# Designing a minibinder for a YolD-like protein

The target is a YolD-like family protein from Cytobacillus purgationiresistens, possibly a single domain of it.

Target sequence: MNLNVVLKNGSGAFFMVEQQALLKNFHEEDNKVLKPILDEQEMEQLGFLIMESLHYTLPIQITSWVDGYFEQIVGTVNKVDHLTKYIEIDKTEYKMRINIDNISNVKKV

Starting binder, 63 residues: SPLAREALKLFFSEKEVRLFDRKYAEFKARFPGLSPAQEVQLRRAIARAILALRAEEEARRNQ

This is the structural model for those sequences.
């Protein structure tokens, strides 16, 4: 099959548009994890480490759930903003913002 | 401790923080002199109740 002919006839020469979308979405959906829900004991334990990091410059590792996946962020907390629901993590050369509602774990490094 | 109370409230909305503080103050006024262990259980009990209210509101909103 000539590639130029395929492009002229649209994207359907190898797969139908519906099939292409389905294949693209299957991989993403199969790998995604539901957002964990913290109970009150977990909130207290994780929150304590965050506040300790803020007050005493304690290095911590934060696990954040974003759009079906977990990220690990290492640094110290330099700001907590309850109104906008984010924390700011200071990493050696740059700062990151993490949504508090996405935090699933915190531990000392 | 003040740090422990602030730690729990990190995960609460402004409305939920106000509710927490009110219930905490009401309980302490009625039962002064709690031990440190009782303080932990009080904070957790109030937080648990707030999370239950949150879950009820979310369920109602999704109907």
């Amino acid at each position: 099959m000539n590639l130029n002919v395929v492009l002229k006839n649209g994207s359907g020469a190898f797969f139908m548009v519906e099939q292409q979308a389905l294949l693209k979405n299957f991989h993403e959906e199969d790998n995604k994890v539901l957002k964990p829900i913290l109970d009150e004991q977990e909130m207290e334990q994780l929150g304590f480490l965050i506040m300790e990091s803020l007050h005493y410059t304690l290095p911590i590792q934060i696990t954040s759930w974003v759009d079906g996946y977990f990220e690990q962020i290492v640094g110290t907390v330099n700001k907590v903003d309850h109104l906008t629901k984010y924390i700011e993590i200071d990493k050696t050369e740059y700062k990151m913002r993490i949504n508090i509602d996405n935090i699933s774990n915190v531990k000392k490094v | 401790s003040p740090l422990a109370r602030e730690a729990l409230k990190l995960f609460f909305s402004e409305k939920e923080v106000r509710l927490f503080d009110r219930k905490y103050a009401e309980f302490k006024a009625r039962f002064p002199g709690l031990s440190p262990a009782q303080e932990v259980q009080l904070r957790r009990a109030i937080a648990r109740a707030i999370l239950a209210l949150r879950a009820e509101e979310e369920a109602r909103r999704n109907q």

The site centres on a target helix that runs from acidic Glu40 and Glu44, past Gly47, to hydrophobic Phe48, Ile50 and Met51. A target loop carrying His82 and Leu83 lies nearby. The binder's helix 1 rests along the target helix, helix 2 meets the loop, and helix 3 faces the acidic end.

All structures and outcomes here are computed rather than measured, with each effect judged by comparing predicted interfaces. Each mutant is made from and compared with the parent, the best binder so far. Mutated residues always belong to the binder.

## The acidic end of the site

What do Ala47→Tyr and Arg48→Ala do together? In helix 3, Ala47 only grazes target Glu40, while Arg48 forms a salt bridge with it.

Result: Predicted binding is essentially unchanged, and the parent stays. The salt bridge goes, Tyr47 lies against target Glu40 and Glu44, and the binder shifts, with helix 1 gaining some contacts and losing others. The new packing may offset the lost charge pair.

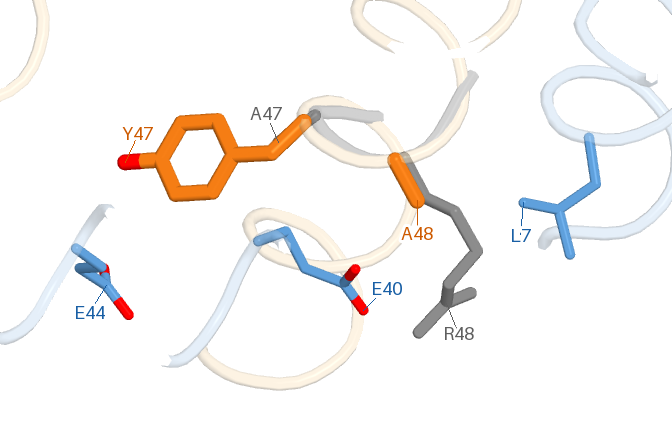
Ala47→Tyr and Arg48→Ala near target Glu40 and Glu44, with old side chains in gray overlaid on the new pose, new ones in orange and target residues in blue. Only one of the repeated predictions is pictured each time, with dashes for its possible hydrogen bonds; a bond that most other predictions lack is treated as absent in the text.

What about Ala47→Pro, at the same position on the fringe of target Glu40?

Result: This mutant is predicted to bind worse and has no reliable placement on the target. Proline lacks the backbone NH that a helix uses for hydrogen bonding, so it may distort helix 3.

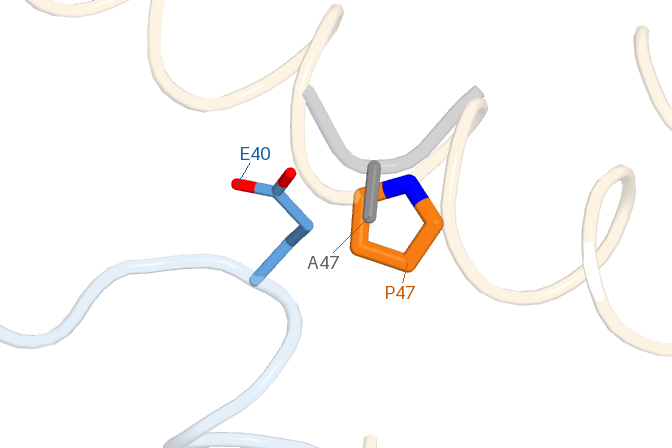
Ala47→Pro beside target Glu40, drawn on the parent's pose.

## Helix 1 and the neighbouring target loop

How does helix 1 respond to Leu3→Phe with Leu10→Val? Leu3 touches target Phe48 and Met51, and Leu10 touches target Gly47, Ile50, Met51 and His82.

Result: A large predicted gain makes this the new parent. Phe3 keeps the leucine's partners and also reaches target Glu52, His55 and Tyr56. Val10 lets go of target His82, which now makes a hydrogen bond involving the backbone with binder Lys9. Binder Ala7 and Phe11 add contacts with target Glu44 and Leu46, respectively. The broad ring probably suits the aromatic patch, and the shorter valine may let the helix settle, but this mutant cannot separate the two effects.

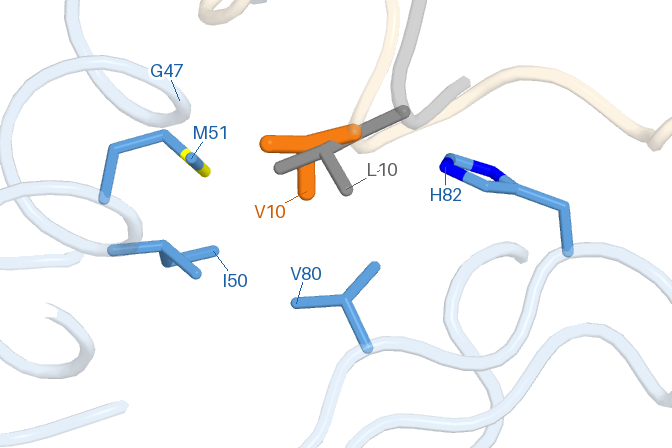
Leu10→Val among target Gly47, Ile50, Met51 and His82.

Binder Glu6, in helix 1, rests against target Met51. What follows from Glu6→Leu?

Result: Predicted binding is greatly reduced, and no dependable binding mode emerges. Leucine would seem a natural partner for methionine, so the contacts do not explain the loss.

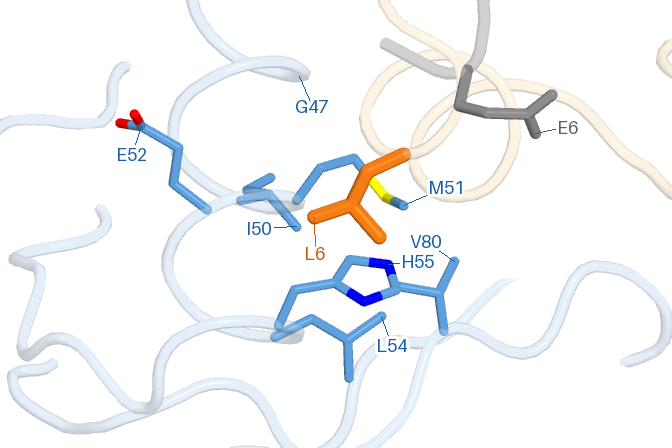
Glu6→Leu on the parent's pose, near target Met51 and His55.

What does Glu14→Gln do in helix 2? Glu14 touches target His82 and Leu83, and its backbone hydrogen-bonds to that of His82.

Result: The mutation is expected to help and is carried forward. Gln14 makes the same contacts, so they offer no explanation. Removing a negative charge near a largely acidic site may be what matters.

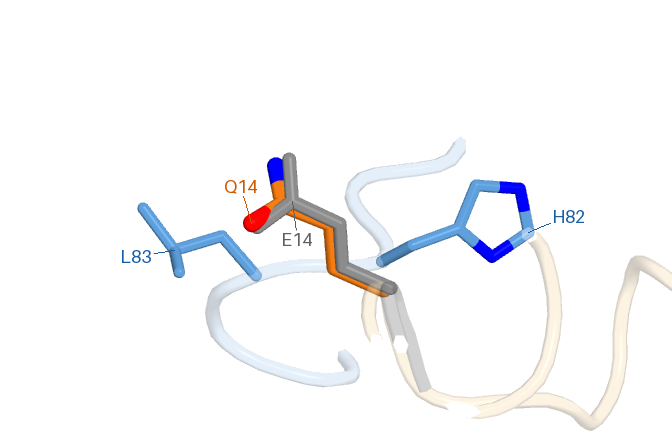
Glu14→Gln beside target His82 and Leu83.

## The hydrophobic pocket and its charged rim

What happens with Phe11→Tyr and Val17→Lys? Phe11, at the end of helix 1, sits among target Leu38, Met43, Leu46, Ile100 and Ile103. Val17, in helix 2, touches target His82.

Result: The pair is predicted to be very damaging. The binder adopts a different pose, with Tyr11 hydrogen-bonded to target Glu88 and Lys17 in a salt bridge with target Glu71. A hydroxyl may be hard to bury in the original nonpolar pocket, though the lysine could also be responsible.

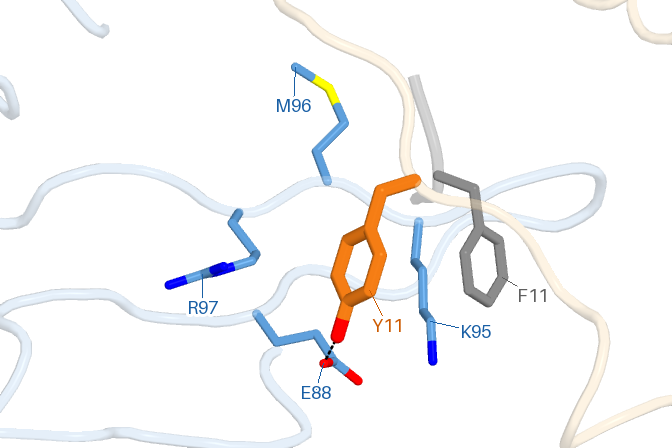
Phe11→Tyr near target Glu88, Lys95, Met96 and Arg97, with the parent overlaid on the mutant's pose.

Binder Arg48 pairs with target Glu40. How does Arg48→Glu fare?

Result: It is predicted to bind far worse, with no convincing docked arrangement. An attraction probably becomes a repulsion. Alanine was tolerated here alongside Tyr47, which suggests that reversing the charge costs more than removing it.

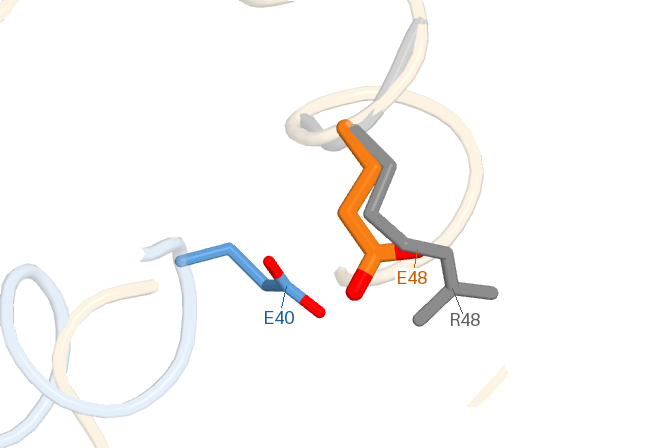
Arg48→Glu facing target Glu40, on the parent's pose.

What is the effect of Phe11→Leu with Phe12→Ala? Phe11 occupies the target's hydrophobic pocket, and Phe12, in the following loop, has a backbone hydrogen bond with target His82.

Result: The predicted loss is large, and the binder's position becomes uncertain. Leucine may underfill the pocket, while losing the Phe12 ring could loosen the binder's loop.

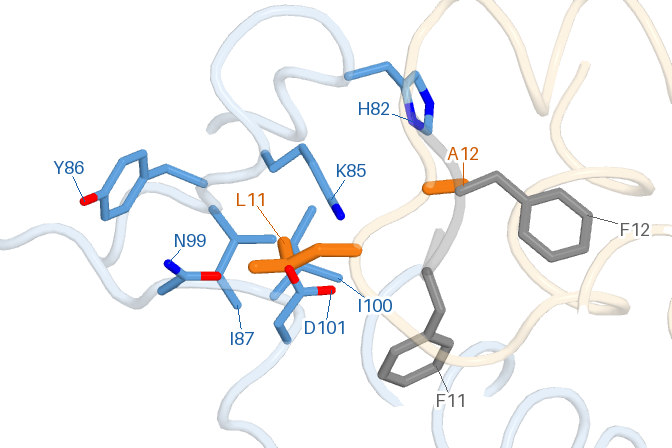
Phe11→Leu and Phe12→Ala on the parent's pose, near target His82, Lys85 and Ile100.

And Phe11→Val with Phe12→Ala, replacing the same pocket residue and the same partner of target His82?

Result: Predicted binding is again sharply reduced, without a trustworthy pose. Valine is smaller still and less suited to a helix. Since both mutants share Ala12, neither shows the cost of shrinking position 11 alone.

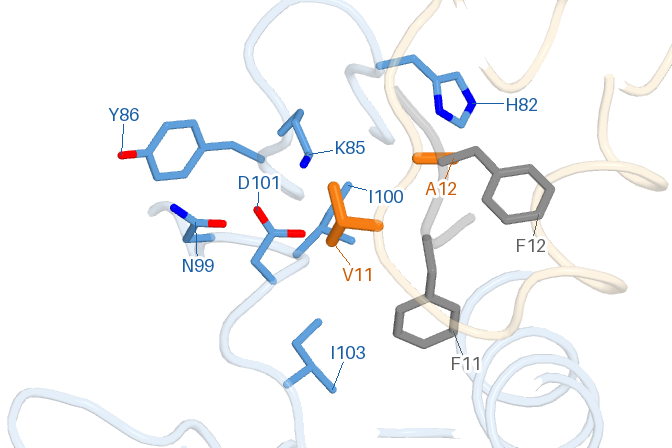
Phe11→Val and Phe12→Ala on the parent's pose, near target His82, Ile100 and Ile103.

What comes of Ser1→Asn with Phe11→His? The terminal Ser1 just brushes target Phe48, whereas Phe11 lies against target Leu38, Met43 and their nonpolar neighbours.

Result: These mutations are expected to hurt badly, and the complex cannot be modelled with confidence. A polar imidazole in an oily pocket is the likelier cause, although Asn1 is not tested separately.

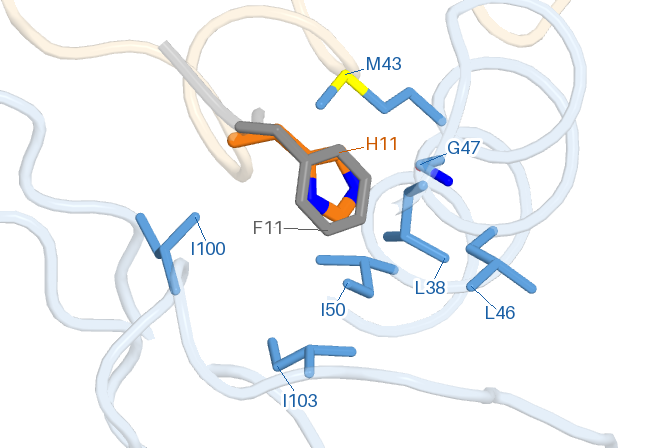
Phe11→His on the parent's pose, among target Leu38, Met43, Leu46 and Ile103.

How do Phe11→Tyr and Arg44→Phe act together? Phe11 fills the pocket, while Arg44, in helix 3, touches target Glu40 and Gln41 and forms a salt bridge with target Glu44.

Result: The mutant is predicted to bind much worse and finds no clear seat. It may pay both for burying a hydroxyl and for setting a nonpolar ring against acidic side chains.

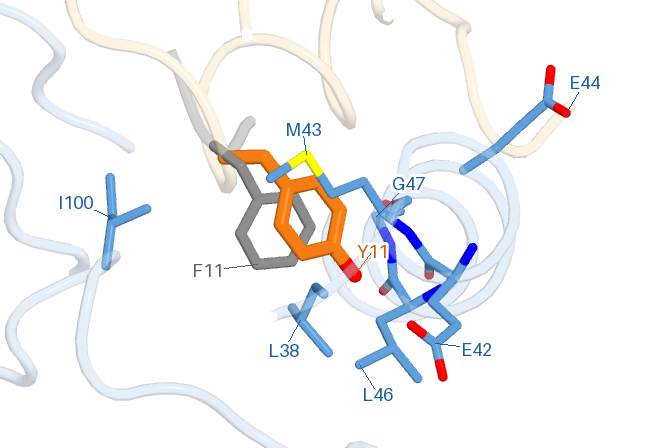
Phe11→Tyr on the parent's pose, near target Leu38, Met43, Leu46 and Ile100.

## Along the target helix

Binder Phe3 spans target Phe48, Met51, Glu52, His55 and Tyr56. What does the reversal Phe3→Leu do?

Result: Predicted binding is reduced. Leu3 still meets target Phe48, His55 and Tyr56 but loses Met51 and Glu52, and binder Ser13 parts from target Lys85. This isolates a contribution from Phe3, probably because its ring covers more of the surface.

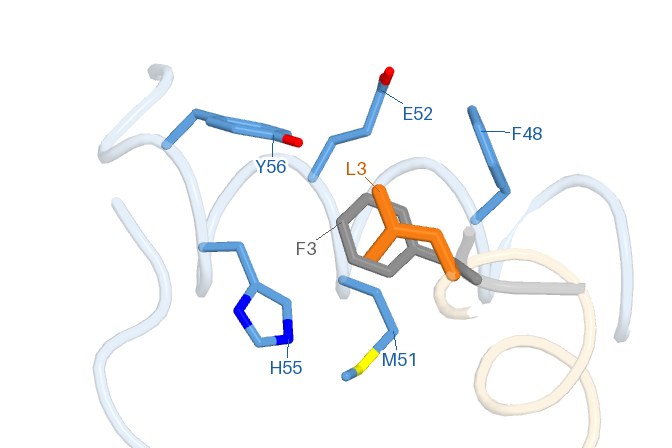
Phe3→Leu against target Phe48, Met51, Glu52, His55 and Tyr56.

What about Arg44→Tyr with Leu51→His in helix 3? Arg44 pairs with target Glu44, and Leu51 leans on target Glu40 and Met43.

Result: This is a large predicted loss, leaving no well-defined pose. Giving up the salt bridge and making a nonpolar contact more polar could each contribute.

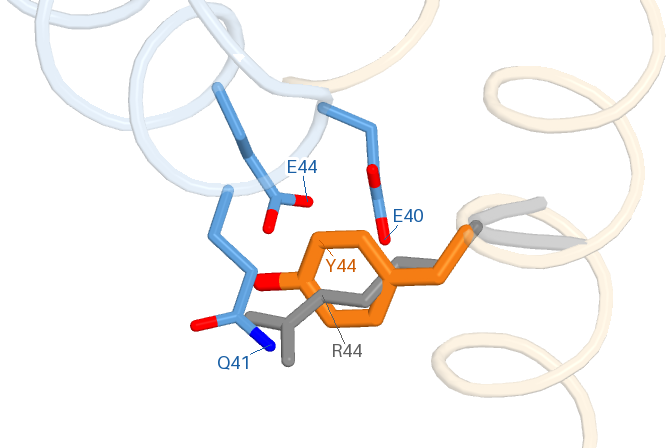
Arg44→Tyr on the parent's pose, beside target Glu40, Gln41 and Glu44.

How does the binder take Ala7→Leu with Arg48→Val? Ala7, in helix 1, lies against target Glu44, Gly47 and Phe48, and Arg48 pairs with target Glu40.

Result: The combination is predicted to be highly damaging, and its placement is unreliable. Leucine may crowd the close approach of the two helices, and valine cannot form the salt bridge.

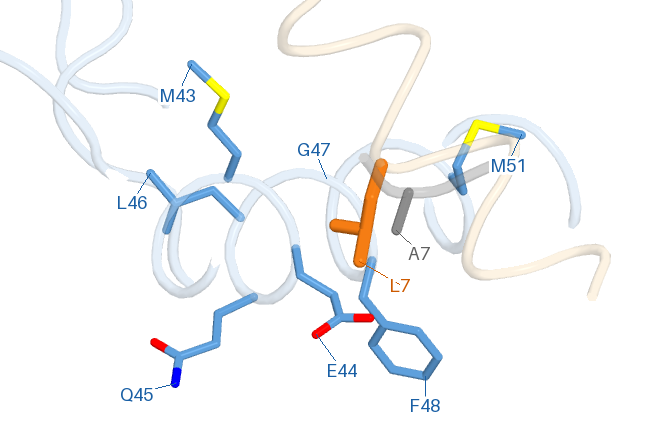
Ala7→Leu on the parent's pose, opposite target Glu44, Gly47 and Phe48.

What do Arg44→His and Ala49→Glu bring to helix 3? Arg44 contacts target Glu40, Gln41 and Glu44, while Ala49 has no lasting contact with the target.

Result: Predicted binding is improved, and both mutations enter the parent. His44 lies against target Glu40 and Glu44, hydrogen-bonding to the latter. Glu49 has no steady partner on the target, and binder Leu51 loses touch with target Glu40. A compact hydrogen-bonding side chain may suit position 44, but neither mutation can be credited alone.

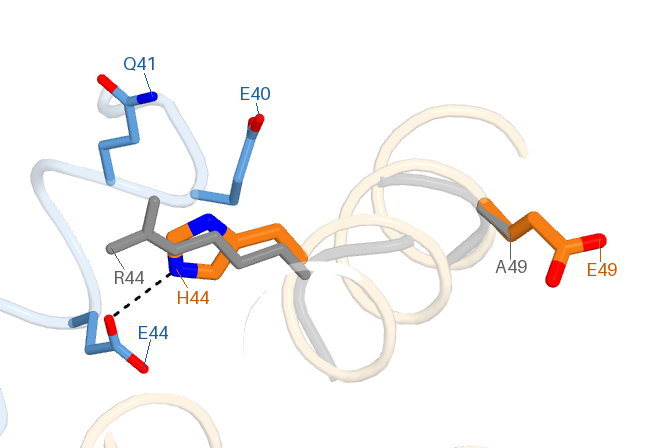
Arg44→His and Ala49→Glu, shown with target Glu40, Gln41 and Glu44.

What happens when Phe3→Gly joins Phe11→Tyr? Phe3 covers the target's aromatic patch, and Phe11 now touches target Leu38, Met43, Leu46, Gly47 and Ile103.

Result: The mutant is predicted to bind far worse, with no credible pose. Glycine removes the ring and may fray helix 1, while tyrosine again brings a hydroxyl to a nonpolar pocket.

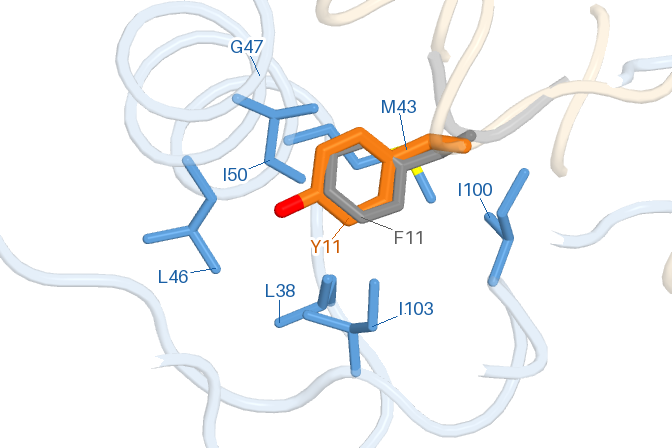
Phe11→Tyr on the parent's pose, among target Leu38, Met43, Leu46 and Ile103.

Binder Ala7 faces target Glu44, Gly47 and Phe48. What does Ala7→Lys do?

Result: It is expected to hurt greatly, and the binder cannot be placed with confidence. Although lysine could in principle pair with target Glu44, the space over target Gly47 is probably too tight for it, consistent with the earlier leucine mutant.

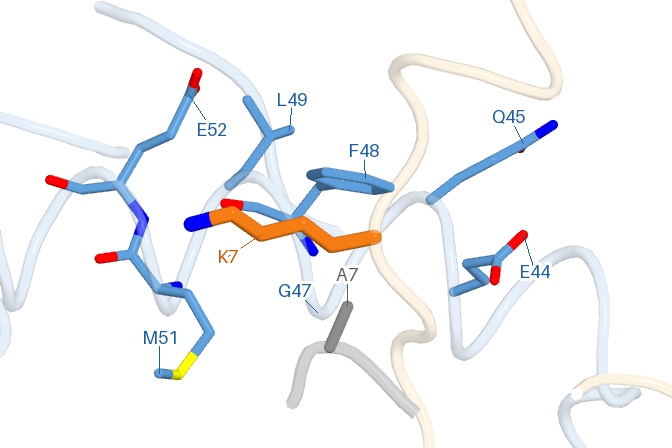
Ala7→Lys on the parent's pose, opposite target Glu44, Gly47 and Phe48.

## The whole interface

The best design carries Leu3→Phe, Leu10→Val, Glu14→Gln, Arg44→His and Ala49→Glu. It is predicted to bind far better than the starting binder, with a confidently modelled interface.

Final sequence: SPFAREALKVFFSQKEVRLFDRKYAEFKARFPGLSPAQEVQLRHAIAREILALRAEEEARRNQ

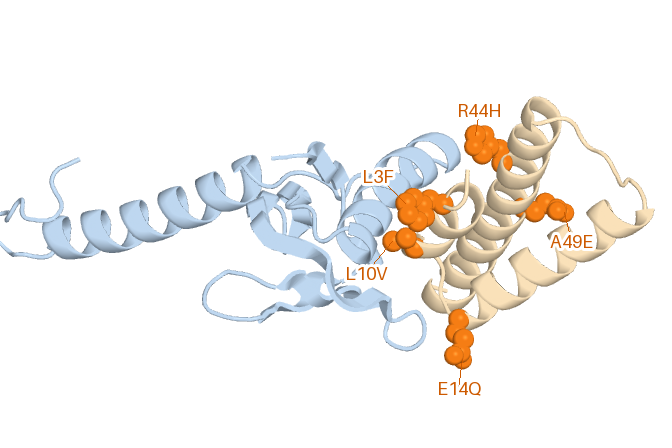
The final complex, with the target in pale blue, the binder in pale orange and the side chains that differ from the start as orange spheres.

The predictions favor a closely fitted helix 1, with phenylalanine at binder position 3 on the aromatic patch, small Ala7 and compact Val10 near target Gly47, and Phe11 in the hydrophobic pocket. Every replacement of Phe11 comes with a large predicted loss, though always alongside a second mutation.

Around this core, they favor neutral Gln14 beside the target's His82 loop, which the binder holds through backbone hydrogen bonds. Target Glu40 and Glu44 appear best met by positive or hydrogen-bonding side chains, here binder Arg43, His44 and Arg48. In the binder, the predictions argue against bulk at position 7, smaller or more polar residues at 11, leucine at 6, proline at 47 and a negative charge at 48.